An arginine, lying on a strand between another arginine and a tyrosine, marked the site on MxaD, a protein from Betaproteobacteria. The surrounding strands and loops were rich in charged side chains, and a helical minibinder of 68 residues was modelled against them.

Target sequence, possibly one domain of the protein: MNPRLHIASRAAACTLLGCLAQAALAHGPTPQKIDEQVEVAAPPAAAWALVGDFTRFATWHPGLAASTADRGNSVGSRRTLTLARGGTLTEELDERLDGEMSMSYRSGRDLDPAVLPVGSYSVRLRVLPAGSGSRIEWRARAYRADSGNEPAEGQDDEAAVTALREFIRPALAAAREQLQPR

Starting binder: MSEEVEQRYNEAFKKFNELVEEKGNVSEKYKKKYAKYQRNFLDSDEIDEEKLEELLEEVKESYEELKQ

This is the structural model for those sequences.
């Protein structure tokens, strides 16, 4: 009955590592899930050519007046997004896999809660086949701007979720419109 | 996947980010590890105990390297 010696050793290691993680990590805010998608008529390669270019976000996001990137589509590239209603966001490209039609990026360190009431966020954008067309998936995990235990209204979990949904949904809708065959 | 495993992964990933930021510029090895852990963070419904244990070991190693 002592295959449990292996389990007991792992349980002791897990308890030590778990206690370290819980003692160091357990008091932070919970990341919020913002999972948005759109189905488009274009085939995956065409959809990816539009939304998979880290440098050209303003060409399909109607809320952006401009987007520039300092290293193109290379990992580590930082893009600056100029919002049409004012303010800027920065994002850093963490991974881009053309063969999987997937890229992941994160918010820059200079995120201003007055511009976007979010403390930080990470995104994975993917294009997948869907019937004869494609699905564009935009999946984010985000921390609220006020990291306190009783966050201020307008800087809480709900504000972060709402802000990111309102940021991305018009872009996905516009991508769908641009990717319709003519 | 249990919500407890997912929660522990999310907190470990946040700690990993903090430790990496304290070290400043990091090697290509750490950048590749970051991308892997970020994928799991973004696909959190698919996190299991094996992925959690791997990240917890990385956090422990990063903490001990910073302490030196």
């Amino acid at each position: 009955m002592n295959p449990r010696l292996h389990i007991a050793s792992r349980a002791a290691a897990c308890t030590l590592l778990g206690c370290l993680a819980q003692a160091a990590l357990a008091h932070g805010p919970t990341p919020q899930k913002i999972d948005e998608q759109v189905e488009v008529a274009a085939p995956p390669a065409a959809a990816w050519a539009l939304v998979g270019d880290f440098t050209r976000f303003a060409t399909w996001h109607p809320g952006l007046a401009a987007s520039t990137a300092d290293r193109g589509n290379s990992v580590g590239s930082r893009r600056t997004l100029t919002l049409a209603r004012g303010g800027t966001l920065t994002e850093e490209l963490d991974e881009r896999l053309d063969g999987e039609m997937s890229m992941s990026y994160r918010s820059g360190r200079d995120l201003d809660p007055a511009v976007l009431p979010v403390g930080s966020y990470s995104v994975r954008l993917r294009v997948l086949p869907a019937g004869s067309g494609s699905r564009i998936e935009w999946r984010a995990r985000a921390y609220r701007a006020d990291s306190g235990n009783e966050p201020a209204e307008g800087q809480d979990d709900e504000a972060a979720v709402t802000a990111l949904r309102e940021f991305i949904r018009p872009a996905l809708a516009a991508a769908r419109e641009q990717l319709q065959p003519r | 996947m249990s919500e407890e495993v997912e929660q522990r992964y999310n907190e470990a990933f946040k700690k990993f980010n903090e430790l990496v930021e304290e070290k400043g510029n990091v090697s290509e090895k750490y950048k590749k590890k970051y991308a892997k852990y970020q994928r799991n963070f973004l696909d959190s419904d698919e996190i299991d105990e094996e992925k959690l244990e791997e990240l917890l070991e990385e956090v422990k190693e990063s903490y001990e390297e910073l302490k030196q």

Every structure and outcome here came from computation, not from an assay. A script chose the mutations, and each candidate was built on and compared with the best design so far, called the reference.

At the start, the binder's second helix laid Phe41 and Leu42 against the target's Ser122 and Arg141, while the binder's Arg39, Asp43 and Asp45 formed salt bridges nearby. The first helix reached the target's Pro31 and Tyr143.

The first candidate, A12L/L42Q/E53D, lost heavily to the reference on predicted affinity. No reliable pose emerged. The binder's Ala12 and Glu53 had made no lasting target contact, whereas Leu42 had rested on the target's Ser122, Val123, Arg124, Ala140 and Arg141. A polar amide may have been a poor fit for this patch, although the other mutations could have contributed.

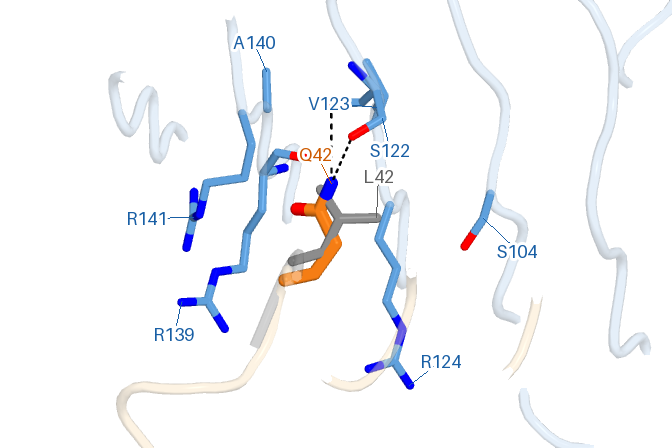
L42Q is shown with the old side chain in gray, the new one in orange and target residues, including Ser122, Arg124 and Arg141, in blue. Dashes in these pictures mark polar contacts in a single prediction; only those that persist from model to model count as bonds in the text.

Y37L was flagged as a predicted affinity gain. Neither tyrosine nor leucine at this second-helix position held a steady contact with the target. Elsewhere, the binder's Gln7 and Asn17 gained hydrogen bonds to the target's His27 and Arg106, respectively, so leucine may have helped indirectly by changing how the helices sat together. This candidate became the reference.

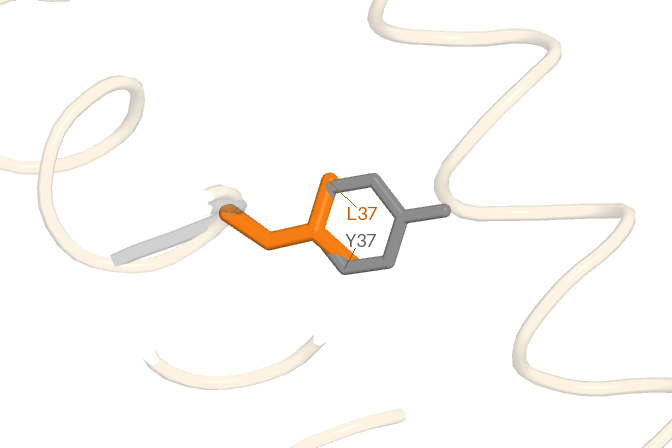
Y37L is shown with no target residue near enough to be drawn.

With Y34H, modelled engagement of the target intensified. On the second helix, tyrosine had touched the target's Asp94 and Arg106 and hydrogen-bonded to the latter. The smaller histidine kept only the packing against Arg106, and the hydrogen bonds just gained by the binder's Gln7 and Asn17 disappeared. The contacts therefore did not explain the improvement. His34 was carried forward alongside Leu37.

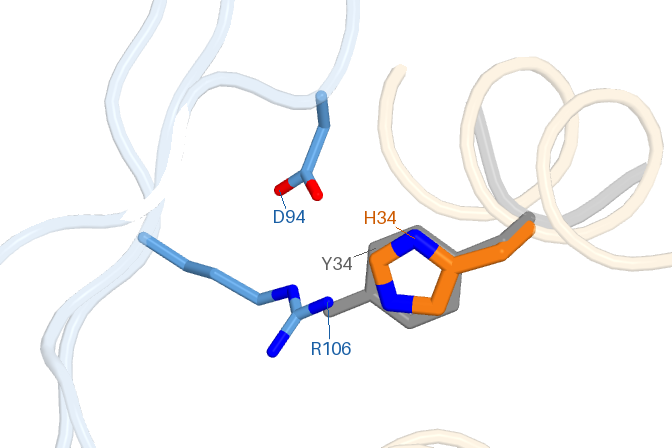
Y34H is shown beside the target's Asp94 and Arg106.

The effect of N10F/E21N/N25E on predicted binding was strongly detrimental. In the binder's first helix, Phe10 kept the packing against the target's Pro31 and reached Arg141, but lost the hydrogen bond with Tyr143 that involved the backbone. Asn21 gave up a salt bridge to the target's Arg106 and moved to Arg109, while the loop residue Glu25 only grazed the target's Arg71. The binder's Phe41 also lost touch with Tyr143. The bulky new ring may have disturbed this region, but no mutation was tested alone, and all were dropped.

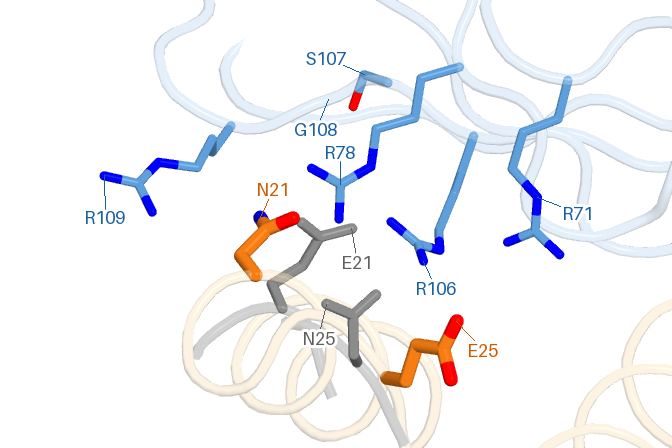
E21N and N25E are shown near the target's Arg71, Arg78, Arg106 and Arg109.

With N17Q, binding was expected to stay level with the reference. The longer first-helix side chain turned a glancing contact with the target's Arg106 into real packing, while the binder's Arg39 stopped packing against the target's Glu95. One change may have offset the other, and Asn17 stayed.

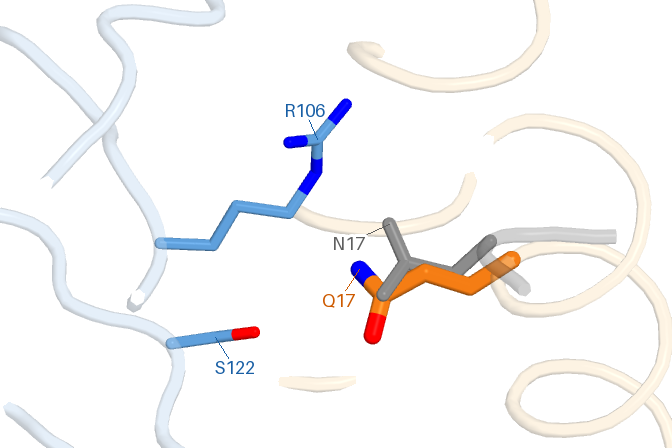
N17Q is shown with the target's Arg106 and Ser122.

After V5A/E21N/I47L, the predicted affinity was higher. Binder positions 5, in the first helix, and 47, in a loop, made no steady target contact before or after. Glu21 had paired with the target's Arg106 but also lain near the like-charged Glu92. Neutral Asn21 avoided that repulsion and hydrogen-bonded to Arg106 and the backbone of Ser107. This was a plausible source of the gain, yet E21N had also appeared in a much poorer candidate, so it could not be credited alone. All three mutations entered the reference.

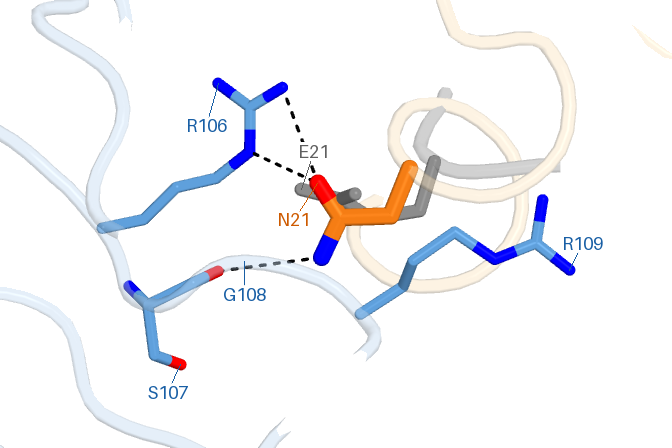
E21N is shown beside the target's Arg106, Ser107, Gly108 and Arg109.

Against this new reference, E22D tied on predicted affinity. Both acids at this first-helix position merely brushed the target's Arg109, so shortening the side chain presumably put little at stake. Glu22 was retained.

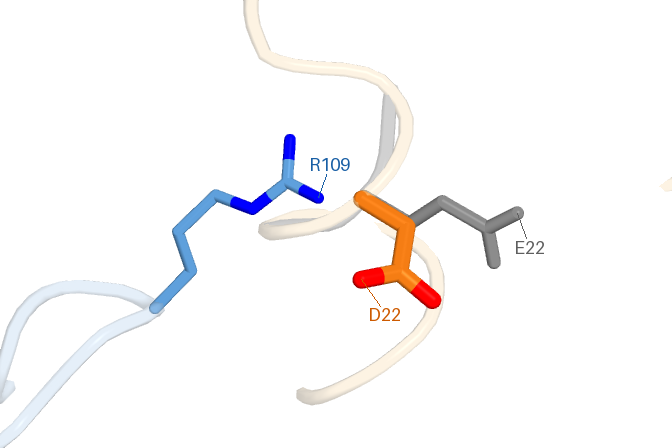
E22D is shown near the target's Arg109.

Q7R/N21Q/H34Y registered as probably neutral for predicted affinity. The binder's Arg7 exchanged a hydrogen bond to the backbone of the target's Gly28 for packing on His27. Gln21 kept the bond to the target's Ser107 and leaned on Arg109, but let go of Arg106, to which the restored Tyr34 now bonded. The binder's Gln38 switched a hydrogen bond from the target's Ser122 to the backbone of Tyr105. These exchanges may have cancelled out, and the reference stood.

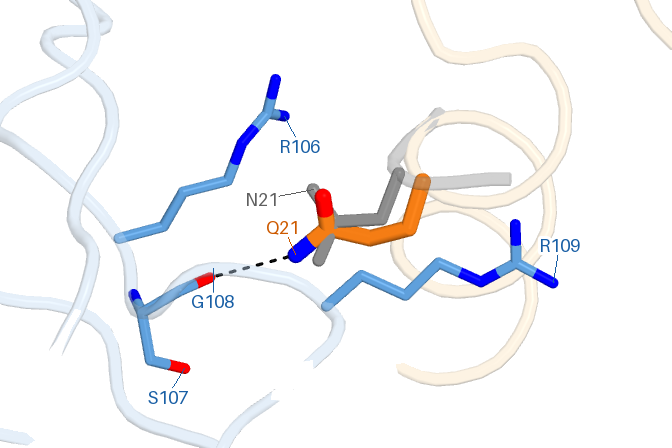
N21Q is shown with the target's Arg106, Ser107, Gly108 and Arg109.

With D45Q, computed engagement of the target persisted essentially unchanged. On the second helix, aspartate had formed salt bridges with the target's Lys33 and Arg141, whereas glutamine only packed against Lys33. Salt bridges exposed to water often contribute little net energy, which may be why these seemed dispensable. Asp45 remained.

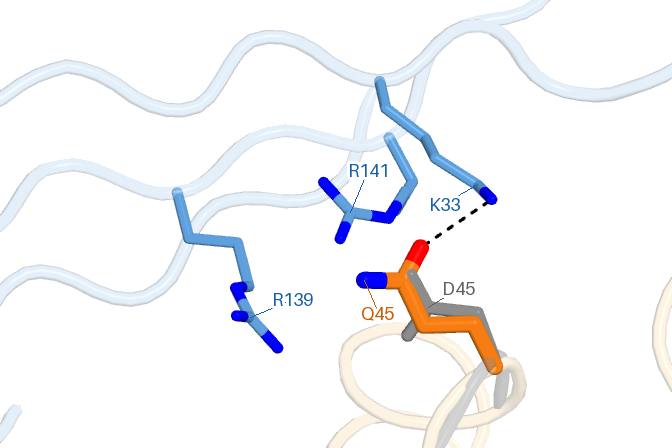
D45Q is shown among the target's Lys33, Arg139 and Arg141.

The effect of L42M on predicted binding was neutral. Methionine kept leucine's packing against the target's Ser122, Val123, Arg124 and Arg141, though not against Arg139 and Ala140, and backbone hydrogen bonding to that strand continued. Arginine offers a hydrocarbon stem beneath its charged tip, and a flexible nonpolar side chain could apparently cover these stems about as well as leucine did. Leu42 was kept.

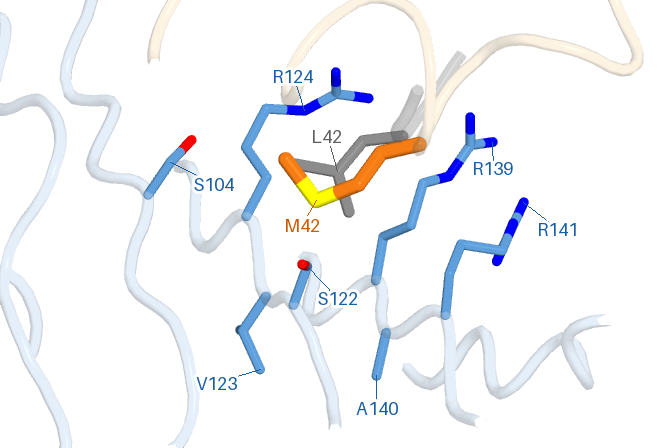
L42M is shown against target residues including Ser122, Val123, Arg124 and Arg141.

Once Q7K was introduced, binding was expected to match the reference. Lysine lost the hydrogen bond from this first-helix position to the backbone of the target's Gly28 and found no lasting replacement. As with the earlier arginine, the result suggested that this bond mattered little. The mutation was not adopted.

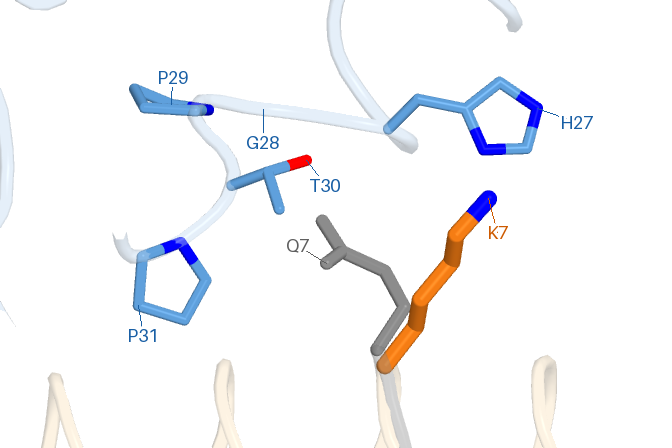
Q7K is shown beside the target's loop from His27 to Pro31.

After N17Q was tried again, now on the reference containing Asn21, the predicted affinity was about the same. Glutamine again packed against the target's Arg106, but the binder's Gln7, Asn10 and Asn21 lost hydrogen bonds with the target's Gly28, Tyr143 and Ser107, respectively. In both backgrounds, closer local contact came with losses elsewhere, and Asn17 again stayed.

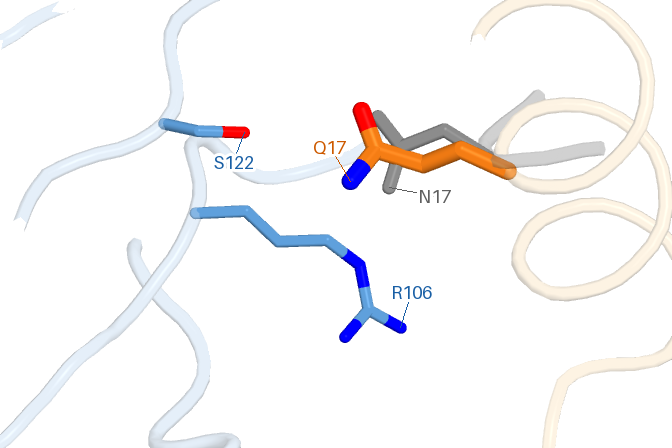
N17Q is shown near the target's Arg106 and Ser122.

A35S drew level with the reference on predicted affinity. Alanine on the second helix had packed against the target's Glu95, and serine hydrogen-bonded to it instead. A hydroxyl must give up bonds to water to make such a contact, which may explain the even exchange. Ala35 was retained.

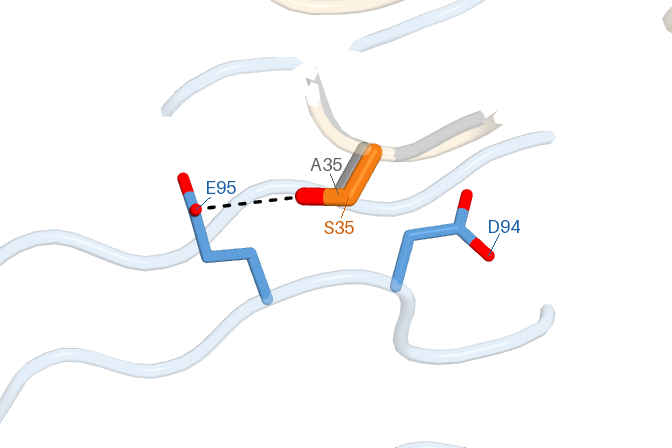
A35S is shown with the target's Asp94 and Glu95.

F41I was flagged as a large loss of predicted affinity. The binder's phenylalanine had spanned the target's Pro31, Ser122, Arg141 and Tyr143, while isoleucine scarcely reached Ser122 and Arg141. The binder's Gln7, Asn21 and His34 also lost contacts, and a new salt bridge from its Glu6 to the target's Lys33 did not compensate. Because this mutation came alone, it suggested that being nonpolar was not enough here: a broad, flat ring can lie against proline and arginine in a way that a short, branched chain cannot. Phe41 stayed.

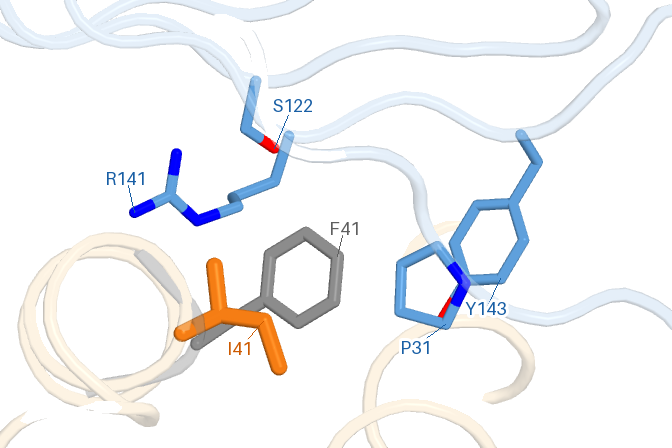
F41I is shown among the target's Pro31, Ser122, Arg141 and Tyr143.

With E22Q/A35E/L42A, predicted engagement of the target waned sharply, and no dependable pose was found. The binder's Glu22 had been marginal, but Ala35 had sat against the target's Glu95, where a new acid could be repelled. Alanine at position 42 would also leave much of leucine's patch uncovered. Either change could have been responsible, and the candidate was discarded.

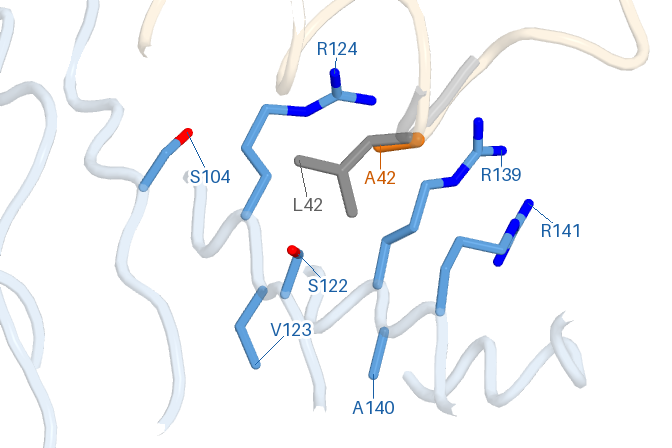
L42A is laid onto the earlier design's pose, near the target's Ser122, Arg124, Arg139 and Arg141.

The best design overall was thus the reference carrying V5A/E21N/Y34H/Y37L/I47L. It was predicted to bind far better than the starting binder, with a confidently modelled interface.

Final binder: MSEEAEQRYNEAFKKFNELVNEKGNVSEKYKKKHAKLQRNFLDSDELDEEKLEELLEEVKESYEELKQ

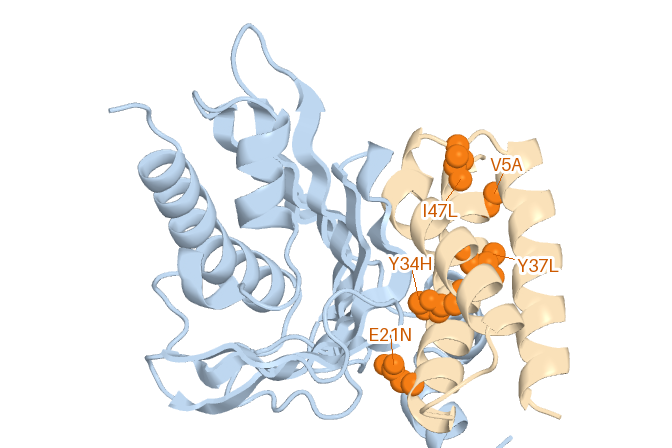
The final complex is shown with the target in pale blue, the binder in pale orange and the side chains that differ from the start as orange spheres.

Taken together, the predictions favored a nonpolar core on the binder's second helix. Position 41 did best with phenylalanine over the target's Pro31, Ser122, Arg141 and Tyr143, and position 42 with leucine or methionine over the patch around Val123 and Arg124. Around this core, the favored binder had histidine at 34 and a neutral amide at 21 facing the target's Arg106, a small residue at 35 beside Glu95, and leucine at 37, out of direct contact. The binder's Gln38 bonded to the target's Asp94 and Ser122, Arg39 paired with Glu95, and Asp43 with Arg124 and Arg139, though none of these was varied. Binder positions 7, 17, 22 and 45 tolerated the substitutions tried.

The predictions argued most clearly against replacing the ring at 41 with isoleucine. With less certainty, since these changes came in combinations, they also disfavored a polar or tiny residue at 42, a bulky ring at 10, and an acid at 25 or 35.